# Side-chain replacements in an antibody against an Actinoplanes HTH protein

The target was an HTH crp-type domain-containing protein from Actinoplanes, or possibly one domain of it. The site comprised helical surfaces and an adjoining region of strands and loop, and the binder was an antibody Fv.

Target sequence: MTDPHRQIVFAGGSPWAAFSQNEMYKLAGESSTGPLHIRVLFAAMGKMNAFGHAELRVGELARILGTVTDTGEVMACRRDSVSAAIKEAKSRGLIAPESKARCLVLRHHIFQKSTKDRWRCSVHDLD

Starting antibody: VH: QVQLVQSGAEVKKPGSSVKVSCKASGGTFSNKLIHWVRQAPGQGLEWIGRINFNSGATNYNQKFKGRATITADKSTSTAYMELSSLRSEDTAVYYCARATYQPFQILEYWGQGTLVTVSS VL: QIQLTQSPSSLSASVGDRVTITCSASSSVDFLYWYQQKPGKAPKAWIYYDDQLESGVPSRFSGSGSGTDYTLTISSLQPEDFATYYCQQDNKGVYTFGGGTKVEIK

Residues are numbered sequentially along each chain. The target's helices offered Tyr25, Gly29 and Ile64 for packing, among charged residues such as Lys26, Glu60 and Arg63. Its Arg57 lay in a loop, and its strand-and-loop stretch ran from Val68 to Val74. Every structure and binding outcome here was computed rather than measured.

Each variant was built on and compared with the reference, the best design up to that point.

## Heavy-chain Arg50Tyr

Arg50Tyr in CDR-H2 was predicted to diminish binding greatly. The arginine had hydrogen-bonded to the backbone of target Thr71 and rested against Gly72. The variant could not be placed reliably on the target, leaving tyrosine's contacts unknown.

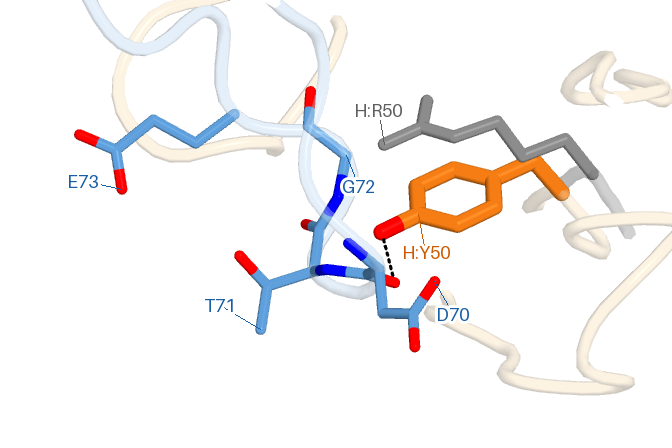
Heavy-chain Arg50Tyr is shown with the old side chain gray, the new one orange and target Asp70 to Glu73 blue. These views use one predicted model apiece and draw its polar contacts as dashes; the text goes by what most predictions agree on, which may be fewer bonds.

## Light-chain Asp50Phe

With Asp50Phe in CDR-L2, predicted affinity was higher, and this variant became the reference. Aspartate had both packed against target Arg57 and formed a salt bridge with it; phenylalanine kept only the packing. An aromatic ring can lie favorably against arginine, which may have outweighed the lost charge pair.

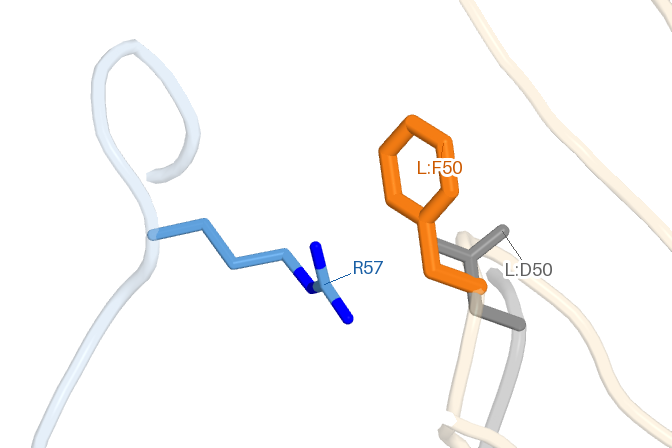
Light-chain Asp50Phe is shown with target Arg57.

## Light-chain Tyr48Gly/Ser55Asn/Gly93Val

Tyr48Gly/Ser55Asn/Gly93Val brought a large predicted loss, with no dependable model of the complex. Framework Tyr48 had lain against target Tyr25 and Lys26, whereas Ser55 in CDR-L2 and Gly93 in CDR-L3 only grazed the target. Removing the ring was a plausible cause, but no replacement was tested alone.

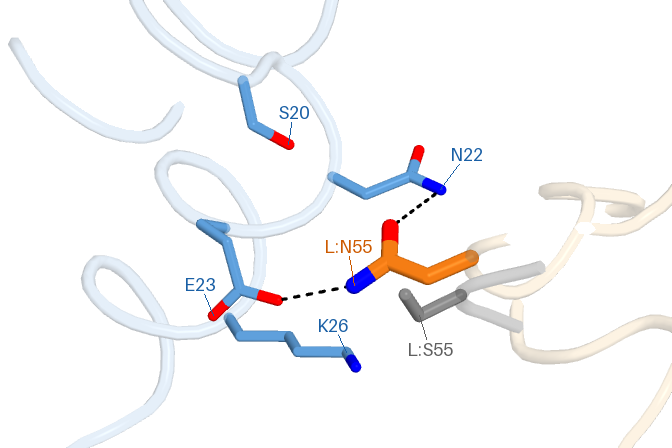
Light-chain Ser55Asn appears with target Ser20, Asn22, Glu23 and Lys26.

## Light-chain Lys92Asn

Lys92Asn in CDR-L3 was predicted to be harmless but no improvement, so it was not kept. Both side chains merely brushed target Glu73, suggesting that the positive charge contributed little.

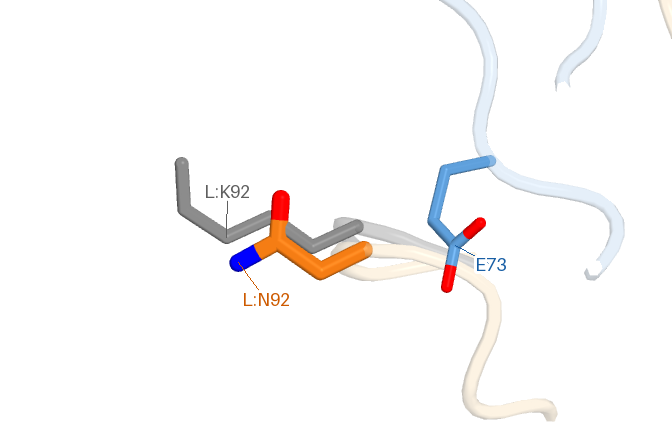
Light-chain Lys92Asn is shown with target Glu73.

## Light-chain Phe31Met

Computed binding held about level with Phe31Met in CDR-L1, and the reference stayed. Methionine lay against target Arg63 and Val74 as phenylalanine had, so a flexible hydrophobic group apparently served as well as a ring.

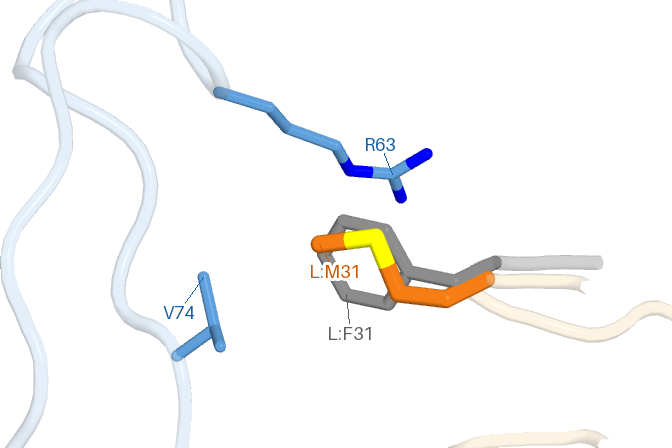
Light-chain Phe31Met appears with target Arg63 and Val74.

## Heavy-chain Phe104Trp

Phe104Trp in CDR-H3 left predicted affinity about the same and was not adopted. Either ring covered target Tyr25 and Ile64, and the larger one found no additional partner.

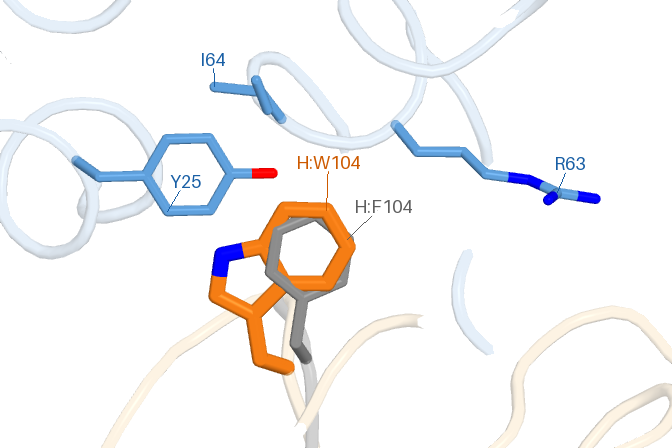
Heavy-chain Phe104Trp is shown with target Tyr25, Arg63 and Ile64.

## Light-chain Asp30Ser

Asp30Ser in CDR-L1 was predicted to be roughly neutral, and aspartate remained. Serine preserved the backbone hydrogen bond to target Arg63 but gave up the salt bridge. Pairing charges costs them some hydration, which may explain why this bridge was worth little.

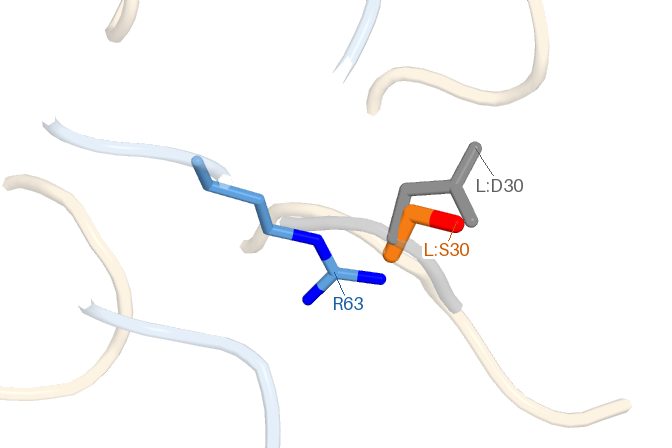
Light-chain Asp30Ser appears with target Arg63.

## Heavy-chain Leu33Phe with light-chain Tyr48Val/Lys92Glu

When heavy-chain Leu33Phe accompanied light-chain Tyr48Val/Lys92Glu, computed binding went down sharply, and no trustworthy arrangement emerged. Leu33 in CDR-H1 had rested on target Gly72, and Tyr48 on target Tyr25 and Lys26. Crowding, lost ring packing or a new negative charge near target Glu73 could each have contributed.

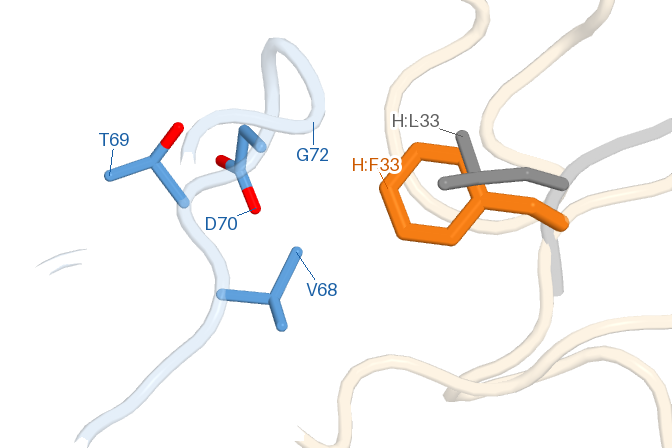
Heavy-chain Leu33Phe is shown with target Val68, Thr69, Asp70 and Gly72.

## Light-chain Gly93Asp

Predicted affinity was lower with Gly93Asp in CDR-L3. Glycine had scarcely met target Gly72 and Glu73, while aspartate put a like charge close to that glutamate. Repulsion may have mattered, as may adding any side chain where there had been none.

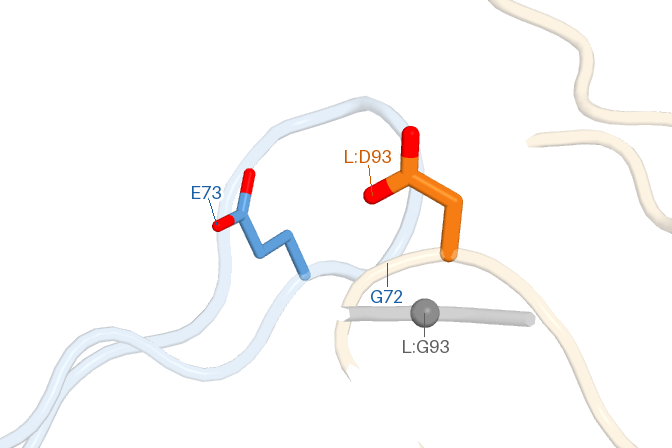
Light-chain Gly93Asp appears with target Gly72 and Glu73.

## Light-chain Asp51Tyr

Asp51Tyr in CDR-L2 was predicted to be harmful. Tyrosine hydrogen-bonded to target Lys47 and Glu60 and leaned on Lys47 and Arg57, but aspartate's salt bridge to Arg57 was gone. Unlike at neighboring light-chain position 50, negative charge seemed more valuable here than a ring.

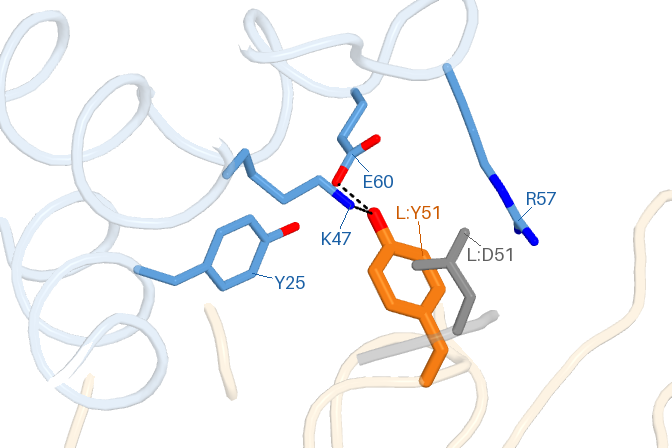
Light-chain Asp51Tyr is shown with target Tyr25, Lys47, Arg57 and Glu60.

## Heavy-chain Pro103Val

Pro103Val in CDR-H3 gave a predicted gain and joined light-chain Asp50Phe in the reference. Valine kept proline's packing against target Gly29 and Ile64 and also reached Val74. Nearby, heavy-chain Tyr101 gained hydrogen bonding to target Glu23, and heavy-chain Gln102 to target Ser31, although some packing elsewhere was lost. A compact hydrophobic residue without proline's backbone constraint may have let the loop settle better.

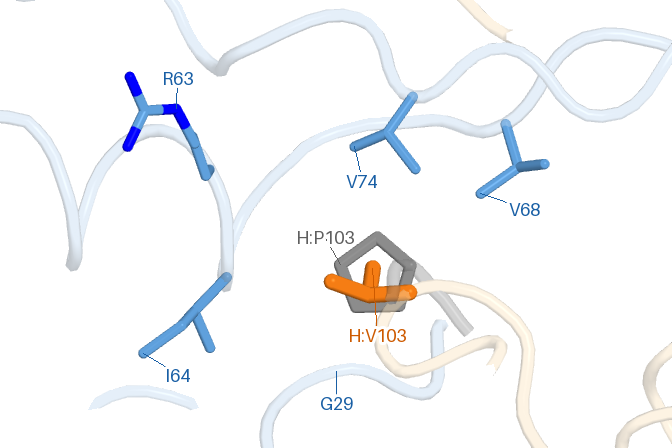
Heavy-chain Pro103Val appears with target Gly29, Arg63, Ile64, Val68 and Val74.

## Light-chain Gly93Arg

Gly93Arg in CDR-L3 made predicted affinity far lower. Where glycine had only skimmed target Glu73, arginine pressed against Gly72 and hydrogen-bonded to its backbone. Meanwhile, heavy-chain Arg50 and Ala57 lost their packing against target Gly72 and Asp70, respectively. Since both charges had fared poorly here, the position probably had little room for a side chain.

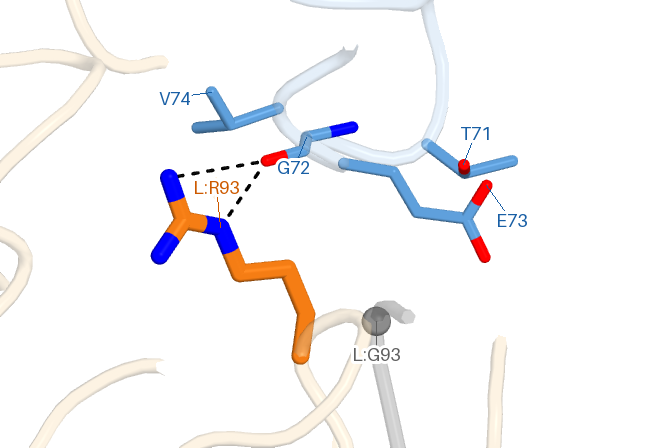
Light-chain Gly93Arg is shown with target Thr71 to Val74.

## Heavy-chain Val103Tyr

Computed binding went down with Val103Tyr in CDR-H3. Tyrosine retained valine's partners, adding packing against target Arg63 and a backbone hydrogen bond to Glu30. However, heavy-chain Gln102 lost its bonds to target Ser31, and heavy-chain Arg50 its packing against target Gly72. The bulky ring may have displaced these useful contacts.

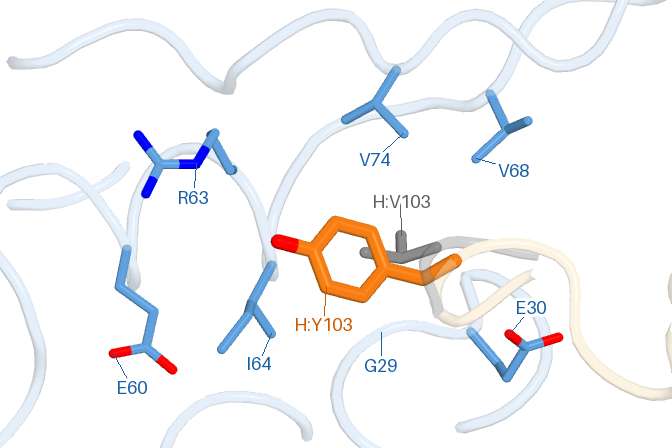
Heavy-chain Val103Tyr appears with target residues including Gly29, Glu30, Arg63, Ile64 and Val74.

## Heavy-chain Ala57Thr

Ala57Thr in CDR-H2 made little difference to computed binding and was not carried forward. Alanine had rested against target Asp70; threonine hydrogen-bonded to it and touched Thr71. Heavy-chain Arg50 lost its packing against target Gly72, perhaps offsetting those additions.

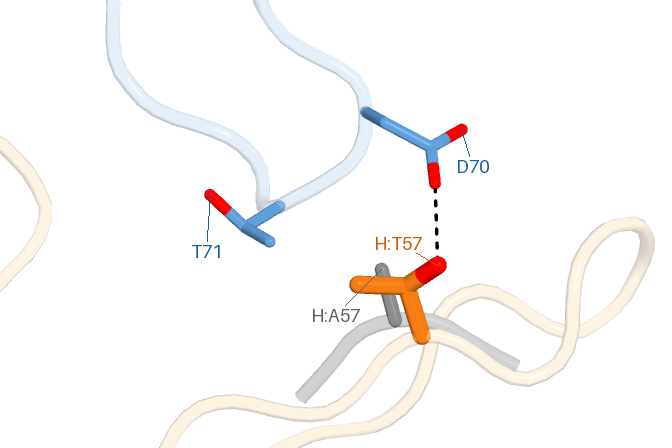
Heavy-chain Ala57Thr is shown with target Asp70 and Thr71.

## Heavy-chain Arg50Tyr on the updated reference

Repeating Arg50Tyr in CDR-H2 again produced a large predicted loss. This time tyrosine could be modelled, contacting target Thr71 and Gly72 through both packing and hydrogen bonds to their backbone. Those local contacts did not explain the result. Elsewhere, heavy-chain Ser30, Gln102 and Gln105 lost hydrogen bonds to target Glu30, Ser31 and Gly72, respectively, suggesting a wider disturbance.

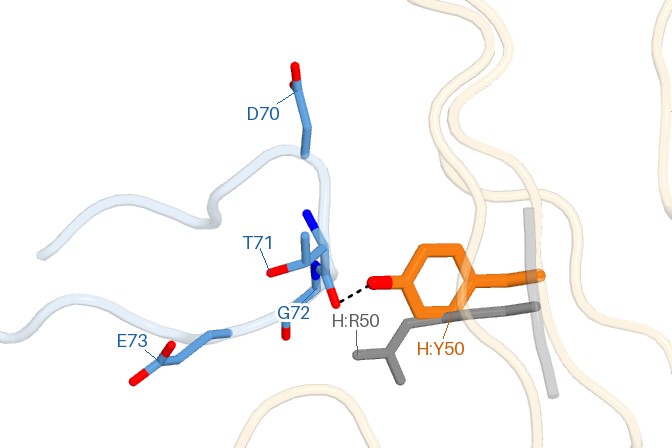
Heavy-chain Arg50Tyr appears with target Asp70 to Glu73.

## Heavy-chain Gln102Leu

Gln102Leu in CDR-H3 was predicted to diminish binding. Leucine kept the packing and backbone hydrogen bond with target Glu30, but lacked the amide that had bonded to the side chain and backbone of target Ser31. That polar link was probably what mattered.

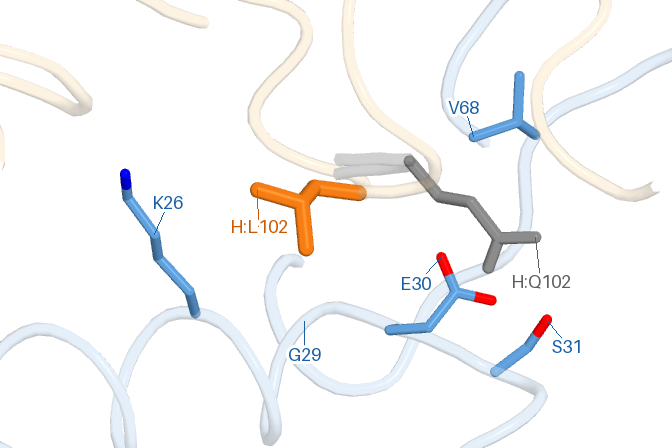
Heavy-chain Gln102Leu is shown with target Lys26, Gly29, Glu30, Ser31 and Val68.

## Heavy-chain Tyr101Gln with light-chain Phe31Trp/Tyr49Asn

Heavy-chain Tyr101Gln and light-chain Phe31Trp/Tyr49Asn were together predicted to boost binding, and all entered the reference. In CDR-H3, Gln101 stayed against target Lys26 but gave up tyrosine's contacts with Glu23 and Glu30. In CDR-L1, Trp31 maintained the packing against target Arg63 and Val74. In CDR-L2, where tyrosine had leaned on target Glu60, Asn49 hydrogen-bonded to Glu60 and Tyr25 and lay against the latter. Light-chain Asp51 also gained a salt bridge to target Lys47. A better polar fit may have helped, but no single replacement could be credited.

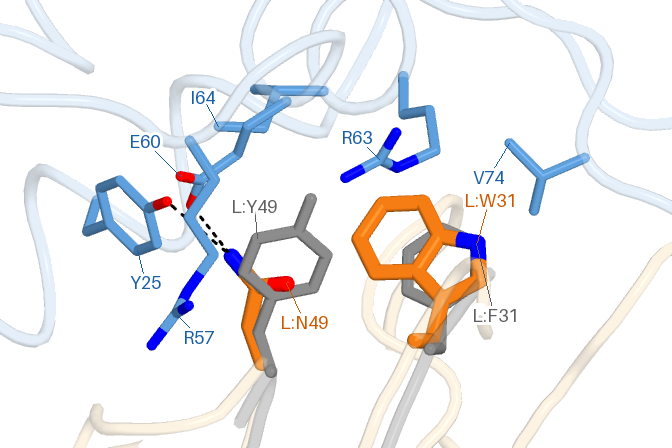
Light-chain Phe31Trp/Tyr49Asn appears with target Tyr25, Arg57, Glu60, Arg63, Ile64 and Val74.

## The final design and what the predictions favored

The best design carried heavy-chain Tyr101Gln/Pro103Val and light-chain Phe31Trp/Tyr49Asn/Asp50Phe. Its predicted affinity was far higher than the starting antibody's, and its interface was modelled with confidence.

Final antibody: VH: QVQLVQSGAEVKKPGSSVKVSCKASGGTFSNKLIHWVRQAPGQGLEWIGRINFNSGATNYNQKFKGRATITADKSTSTAYMELSSLRSEDTAVYYCARATQQVFQILEYWGQGTLVTVSS VL: QIQLTQSPSSLSASVGDRVTITCSASSSVDWLYWYQQKPGKAPKAWIYNFDQLESGVPSRFSGSGSGTDYTLTISSLQPEDFATYYCQQDNKGVYTFGGGTKVEIK

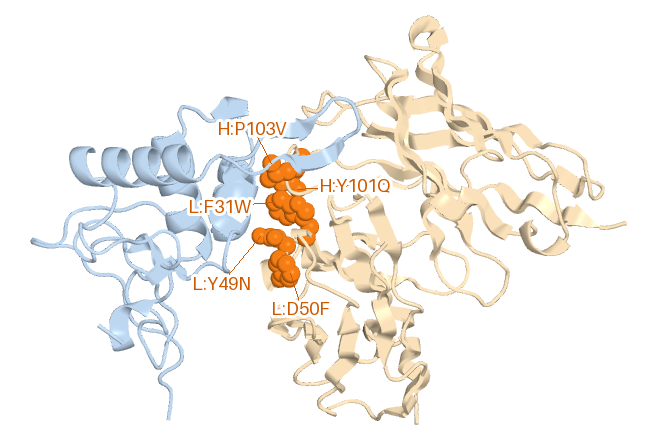
The whole final complex is shown with the target pale blue, the antibody pale orange and side chains that differ from the start as orange spheres.

In the heavy chain, the predictions favored compact, hydrophobic Val103 against target Gly29, Ile64 and Val74, flanked by polar Gln102 for target Ser31 and either tested aromatic residue at 104 for target Tyr25 and Ile64. They strongly preferred arginine to tyrosine at 50, facing target Thr71 and Gly72.

In the light chain, they favored aromatic Phe50 beside acidic Asp51 at target Arg57, and accepted different sizeable hydrophobic residues at 31. Light-chain Asn49 and Trp31 were supported only as a set with heavy-chain Gln101.

The predictions argued against a bulky ring at heavy-chain 103, leucine at heavy-chain 102 and replacing light-chain Gly93. Light-chain Tyr48 also seemed worth keeping, though it was changed only in combinations. New local contacts often brought no predicted gain when established ones were lost elsewhere.